A tryptophan in a loop, at the end of a short stretch rich in cysteine and glycine, is the most distinctive residue of this site on an SMI1/KNR4 family protein from Actinomycetes.

The target sequence: MERIEFRTIERELGVGGLLPTLVPYLNGVALPDLVRRVELPSARREGNPDLAGGYAGLLKDEVCWPSRHYLGDPVLSHFGTGDTVLLGCVCGEWGCWPFTAIVRVTADRVAWSGYRTGYREWDYRELRDIAFDRSQYEQALRATVD

The starting design, a 63-residue minibinder: QLEEALEYFEKILKILPKHFKLRKVEMFKDGNEIYFAAYVENAGKKLYEMVFKVEGKRVRFVR

In silico complex, binder last:
Amino acid sequence: MERIEFRTIERELGVGGLLPTLVPYLNGVALPDLVRRVELPSARREGNPDLAGGYAGLLKDEVCWPSRHYLGDPVLSHFGTGDTVLLGCVCGEWGCWPFTAIVRVTADRVAWSGYRTGYREWDYRELRDIAFDRSQYEQALRATVD
Amino acid sequence: QLEEALEYFEKILKILPKHFKLRKVEMFKDGNEIYFAAYVENAGKKLYEMVFKVEGKRVRFVR
């Protein structure tokens, strides 16, 4: 199982200036970097490798604890199926370039699957379904309280 | 306020990825709520609707 953190990253966003965002880190690796590796073949194929992993974290104030956004009850969702937004656009409005997952919560685990980006039909099978220990995941979320 | 929200929305449209082609913009109401919709074509494939809710001087993406 993966170990998760939600780090606060101050980021210059296009419409909002310098703002705190939450970025998931899996075993110390930023989620945008993991996603970039999987997206890069597709982004290169269309002649724009800089699209790969070109996301920002979400605005901290919208998703930090006590929000259950990352815990199966998203406040930011997409695709009509209620998929959880994990990363968003560098402009500051997540829906311009979202990355989403299906988040499933059981008694002892949280699982991410069904990855999508909002405006491409790219292949995410190499990212694989990811499982977390629920207690560790919730502890990481509670640490996002400002 | 509406003019400021429109200016904010226009800034978002200017920083969309350049492979998006803006085709149409609408404003509509649902009850007391005001929305802006942008219709964008993505690399010639589909026409996508992006809907933003007006909130004070800004907008928030809703779908």
């Amino acid at each position: 199982m993966e170990r998760i953190e939600f780090r606060t990253i101050e980021r210059e966003l296009g419409v909002g200036g310098l703002l705190p965002t939450l970025v998931p880190y899996l075993n110390g690796v930023a989620l945008p970097d993991l996603v970039r590796r999987v997206e890069l073949p597709s982004a290169r194929r269309e002649g724009n490798p800089d699209l790969a992993g070109g996301y920002a974290g979400l605005l901290k104030d919208e998703v930090c604890w006590p929000s259950r956004h990352y815990l199966g009850d998203p406040v930011l969702s997409h695709f009509g199926t209620g998929d959880t937004v994990l990363l968003g656009c560098v402009c500051g409005e997540w829906g311009c370039w979202p990355f989403t997952a299906i988040v499933r919560v059981t008694a002892d685990r949280v699982a991410w699957s069904g990855y999508r980006t909002g405006y491409r039909e790219w292949d995410y099978r190499e990212l694989r379904d990811i499982a977390f220990d629920r207690s560790q995941y919730e502890q990481a979320l509670r640490a996002t309280v400002d | 306020q509406l003019e400021e929200a429109l200016e904010y929305f226009e800034k978002i449209l200017k920083i969309l990825p350049k492979h998006f082609k803006l085709r149409k913009v609408e404003m509509f109401k649902d009850g007391n709520e005001i929305y802006f919709a942008a219709y964008v074509e993505n690399a010639g494939k589909k026409l996508y609707e992006m809907v933003f809710k007006v909130e004070g001087k800004r907008v928030r993406f809703v779908r």

All structures here were computed, as was every verdict on whether an edit strengthened, weakened or maintained binding; nothing was measured. A script chose the replacements, and each round was compared with the baseline, the best design up to that point. The starting design had no reliable modelled position on the target.

The first round combined H19K and Y48H, and computed binding went up. The binder now settled into a defined position. Its Lys19, in the helix, lay against the target's Leu51 and Trp97 and made a backbone hydrogen bond to Arg120, while its His48, on the third strand, rested on the target's Tyr119. Lysine's long carbon chain can cover nonpolar surfaces, although either edit could have brought the gain. Both entered the baseline.

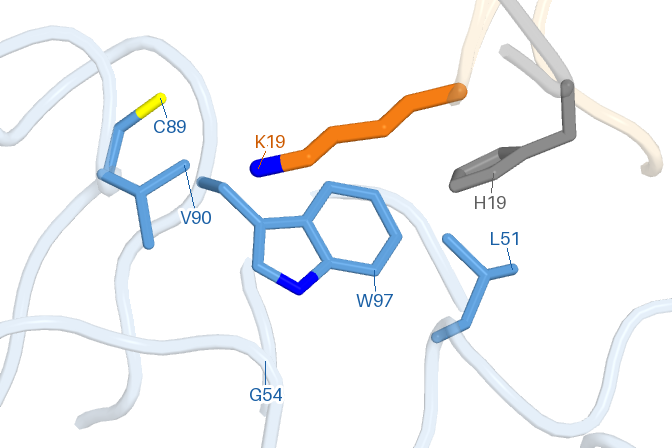
H19K near the target's Leu51 and Trp97, with the old binder laid onto the new pose, the old side chain gray, the new one orange and target residues blue. Throughout, dashed lines are the polar contacts of just the one model drawn; some don't hold up in repeat predictions, and the text doesn't count them.

Next came I12M with N42V, which was predicted to impair binding severely. The binder's Ile12 had touched the target's Val15, Cys91 and Glu93, and its Asn42, on the second strand, had hydrogen-bonded to the backbone of the target's Tyr119. Valine's side chain cannot make that bond, and methionine is longer and floppier than isoleucine. No dependable placement survived, and the baseline stayed.

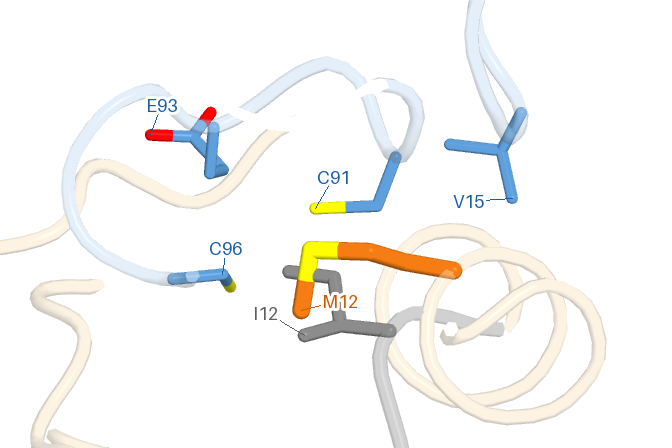
I12M beside the target's Val15, Cys91, Glu93 and Cys96.

The third round, H48Y with F61T, was expected to help, and both were kept. The restored Tyr48 met the target's Tyr119, as histidine had. On the fourth strand, Thr61 retained phenylalanine's contacts with the target's Glu93, Trp94 and Gly95, and added hydrogen bonds to Glu93 and the Gly95 backbone. The binder's Arg58 also gained salt bridges with the target's Glu62 and Glu93, so the gain had several possible sources.

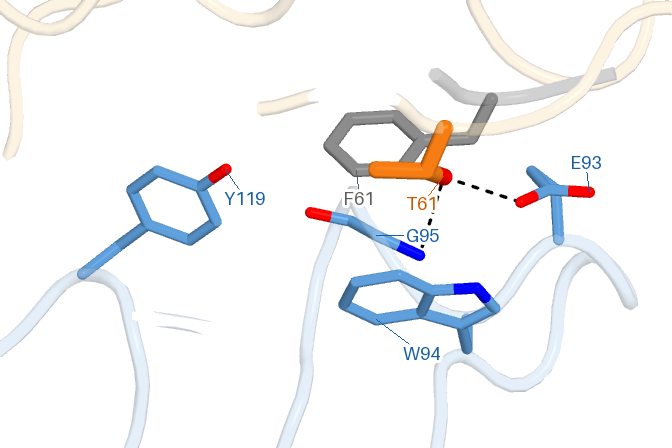
F61T with the target's Glu93, Trp94 and Gly95.

With I15L alone, computed binding fell sharply and the edit was dropped. The binder's Ile15 had nestled against the target's Cys91, but with leucine the complex could not be placed with confidence. The two side chains differ only in where they branch, which suggests that shape mattered here beyond hydrophobicity.

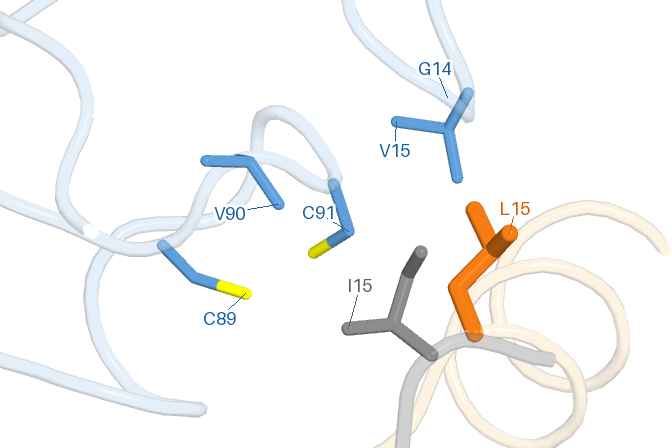
I15L near the target's Gly14, Val15, Cys89, Val90 and Cys91.

Round five paired N42D with T61F and was predicted to impair binding. Asp42 formed a salt bridge with the target's Arg120 but gave up the bond to the Tyr119 backbone, perhaps because aspartate lacks asparagine's hydrogen-bond donor. Phe61 reached the target's His78 while losing threonine's extra hydrogen bonds, and the binder's Arg58 lost its salt bridges. Neither replacement was adopted.

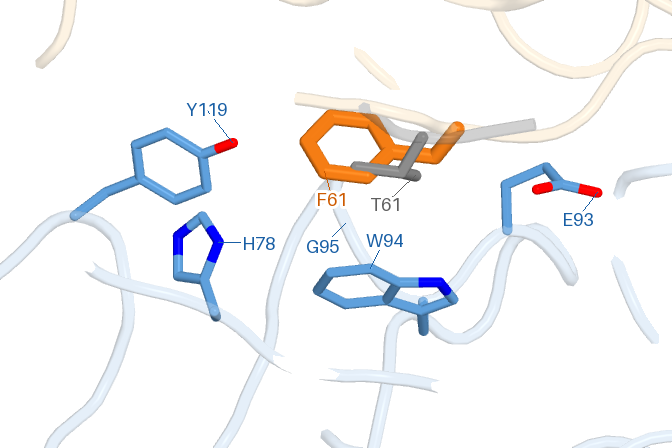
T61F among the target's His78, Glu93, Trp94 and Gly95.

M27E and Y48H together sent computed binding down, leaving the baseline in place. Position 27, on the first strand, had no lasting target contact either way, and His48 still touched the target's Tyr119. Elsewhere, the binder's Lys18 and Lys19 lost backbone hydrogen bonds to the target's Asn48 and Arg120, and its Arg58 parted from Glu93. With round three, this hinted at a preference for tyrosine at 48, though histidine had been part of the first round's gain.

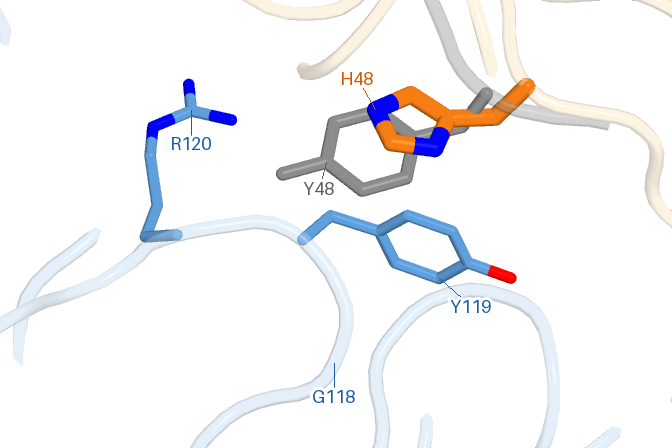
Y48H beside the target's Gly118, Tyr119 and Arg120.

The seventh round, I15F with R58Y, was expected to hurt and was set aside. Phe15 spread across the target's Gly14, Val90 and Cys91, so bulk alone probably did not explain the earlier leucine result. Uncharged Tyr58 could not replace arginine's salt bridges, and the binder's Lys11 lost its hydrogen bond to the backbone of the target's Val15.

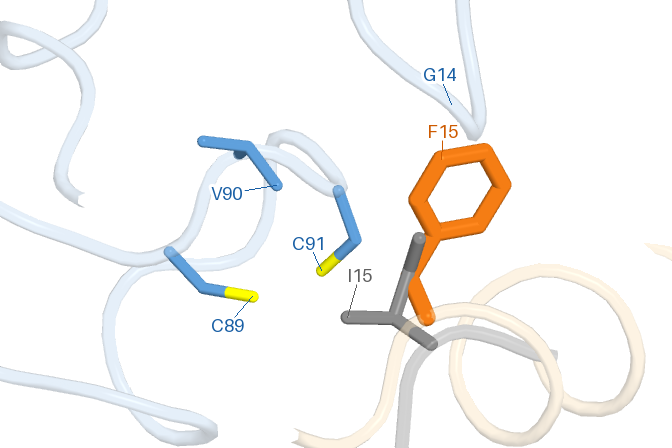
I15F near the target's Gly14, Val90 and Cys91.

Y8M, N42D and R58V followed, and computed binding declined. Met8 touched the target's Val15 as tyrosine had, but Asp42 only grazed Tyr119 and Arg120, and Val58 held no contact. A new salt bridge from the binder's Arg60 to the target's Glu62 apparently did not compensate. The baseline stood.

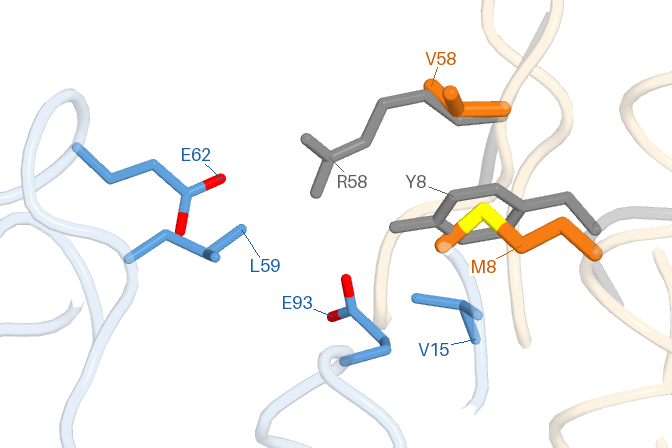
Y8M and R58V with the target's Val15, Leu59, Glu62 and Glu93.

Round nine brought L16V, N42E and R58M, which were predicted to impair binding badly and were discarded. The edits shortened the helix side chain that had touched the target's Cys96, removed the amide that had bonded to Tyr119, and took away the charge facing Glu62 and Glu93. The binder lost its defined position, and the blame could not be divided.

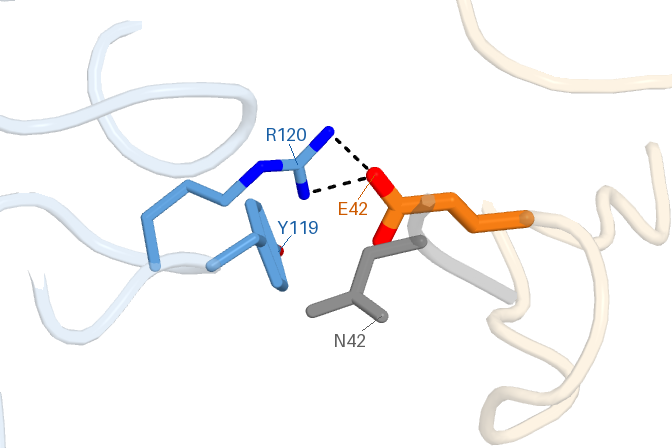
N42E beside the target's Tyr119 and Arg120.

For K11R, G44S and T61F in round ten, computed binding rose greatly, and all three joined the baseline. Arg11 touched the target's Val15 and bonded to its backbone, just as lysine had. Ser44, in a loop, had no lasting target contact. Phe61 kept its backbone bond to the target's Glu93 and lay on Trp94 and Gly95, while threonine's extra bonds and the salt bridges of the binder's Arg58 disappeared. The contacts did not explain the gain, but the result showed that T61F had not necessarily been at fault in round five.

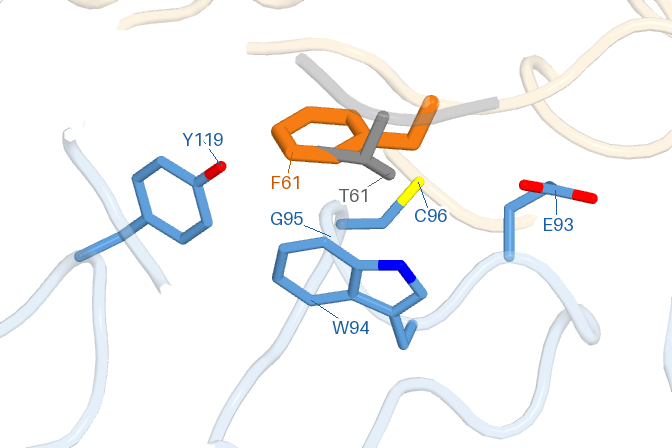
T61F with the target's Glu93, Trp94, Gly95 and Cys96.

V59A, on the fourth strand, was predicted to improve binding and was carried forward. Valine and alanine both merely brushed the target's Glu93. However, the binder's Tyr8 now packed against Glu93 and its Arg58 regained the salt bridges to Glu62 and Glu93, while its Ala43 left the target's Glu46. The smaller side chain probably acted indirectly, letting nearby residues settle.

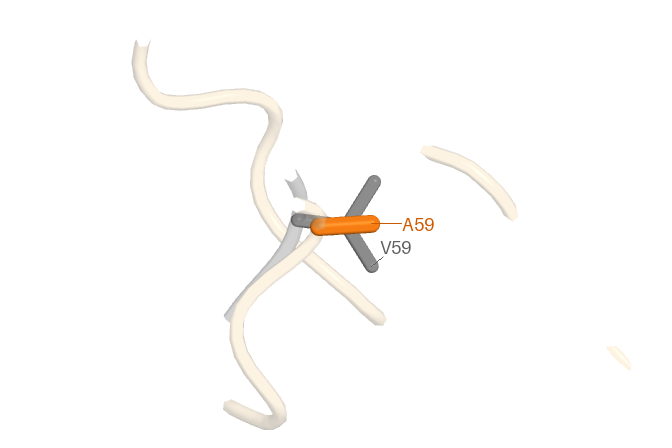
V59A, with no target residue close enough to be drawn.

F61Y left computed binding essentially unchanged, so phenylalanine stayed. Tyrosine made the same backbone bond to the target's Glu93 and covered Trp94 and Gly95 likewise. Its hydroxyl seemed to add nothing.

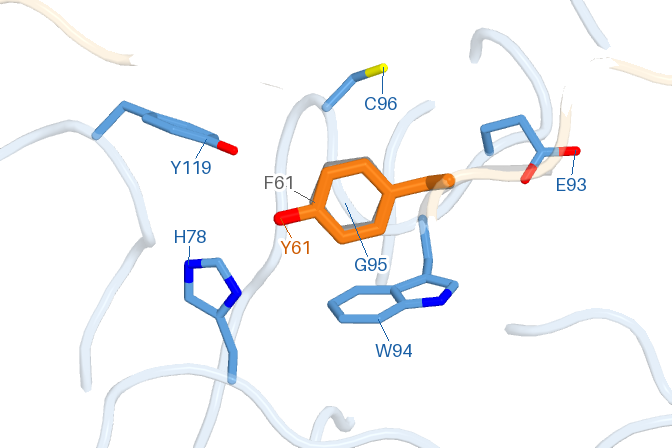
F61Y near the target's His78, Glu93, Trp94 and Gly95.

Round thirteen, R11S with F20V, was expected to hurt. Ser11 still touched the target's Val15 but no longer bonded to its backbone, presumably being too short. In the loop after the helix, Phe20 had spanned the target's Trp97 and Tyr119, whereas Val20 reached only Tyr119. Either loss could have mattered, and the baseline was retained.

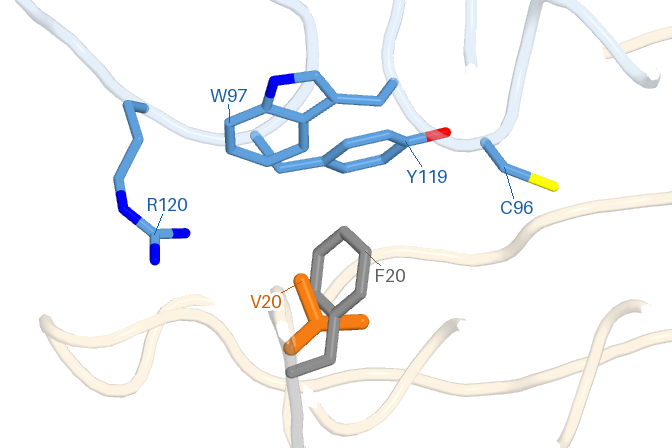
F20V beside the target's Trp97 and Tyr119.

With K19D, F20W and Y48V, computed binding dropped steeply, and none was kept. Trp20 and Val48 touched the same target rings as their predecessors. Asp19 formed a salt bridge with the target's Arg120, but abandoned Leu51 and Trp97 and put its negative charge near Glu46, a plausible penalty. The binder's Lys18 and Asn42 also lost their bonds to the target's Asn48 and Tyr119.

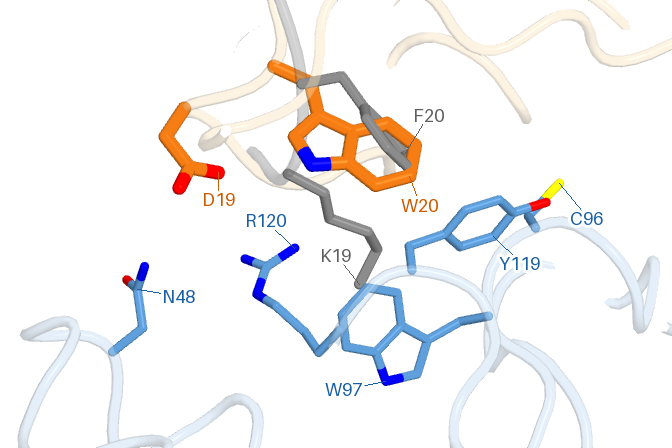
K19D and F20W near the target's Asn48, Trp97, Tyr119 and Arg120, with the old binder laid onto the new pose.

I12V with K19L was predicted to make little difference, and the baseline held. Of isoleucine's target partners, Val12 kept only Cys91, while the binder's Ile15 picked up Cys89. Leu19 lost the target's Leu51 but preserved the Trp97 contact and the backbone bond to Arg120. This suggested that a carbon chain mattered more at 19 than a positive charge.

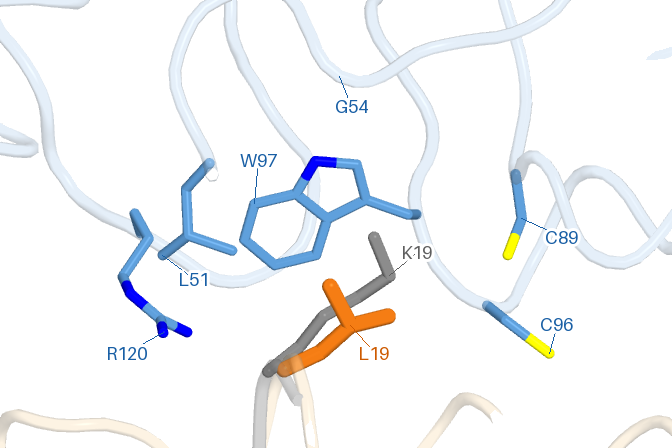
K19L near the target's Leu51, Trp97 and Arg120.

Round sixteen joined Y8I to F52Y and was expected to hurt considerably. The binder's Tyr8 had touched the target's Val15 and Glu93 and hydrogen-bonded to the latter, while Ile8 kept only Val15. On the third strand, Tyr52 contacted the target's Glu93 in place of Cys96, perhaps because its hydroxyl suited that nonpolar spot poorly. Both edits were dropped.

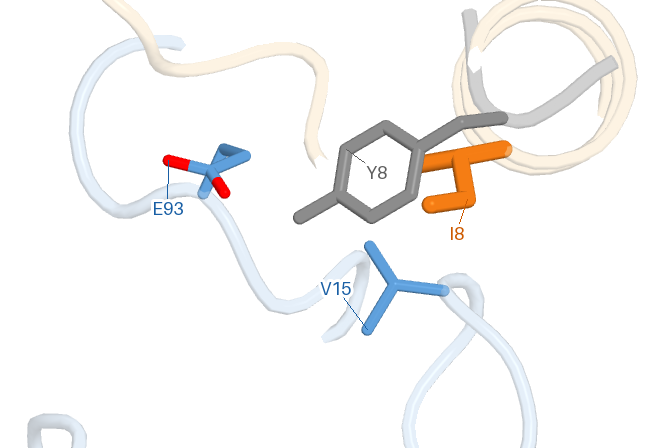
Y8I with the target's Val15 and Glu93.

Y8V on its own lowered computed binding heavily and was not kept. Valine held no steady target contact, and the binder's Arg11 and Ile12 both came away from the target's Val15. New contacts with the target's Gly14, Cys96 and Glu46 did not make up for this. Tyrosine's reach and hydroxyl probably helped seat this end of the helix.

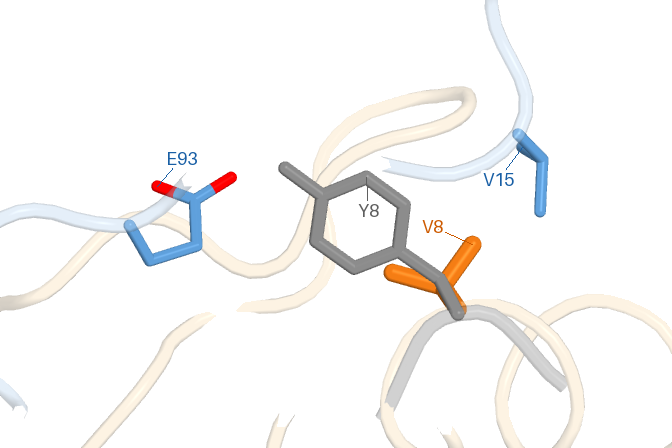
Y8V with the target's Val15 and Glu93.

The best design overall came from round eleven: QLEEALEYFERILKILPKKFKLRKVEMFKDGNEIYFAAYVENASKKLYEMVFKVEGKRARFVR

It differed from the start by K11R, H19K, G44S and V59A, and had a confidently modelled interface with far better predicted binding.

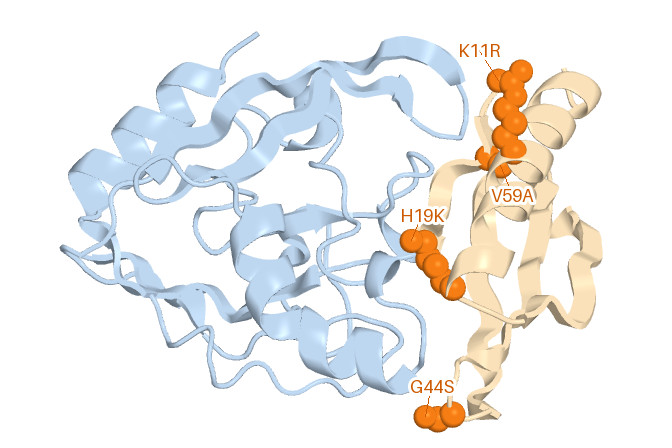
The final complex, with the target pale blue, the binder pale orange and side chains that differ from the start as orange spheres.

The predictions favored a binder helix with tyrosine at 8 to reach the target's Val15 and Glu93, a long hydrogen-bond donor at 11 for the Val15 backbone, and Ile12, Ile15 and Leu16 against the target's Cys91 and Cys96. They favored lysine or leucine at 19 on the target's Trp97, and an aromatic ring at 20 spanning Trp97 and Tyr119. On the binder's strands, the preferred set was Asn42 and Tyr48 at the target's Tyr119, Met50 and Phe52 at Cys96, Arg58 facing Glu62 and Glu93, a small residue at 59, and phenylalanine or tyrosine at 61 over Trp94 and Gly95.

The clearest things to avoid, each tested alone, were valine at 8 and leucine at 15. The predictions also leaned against acidic residues at 19 or 42, uncharged ones at 58, and short side chains at 11 or 20, although these were only tried alongside other edits.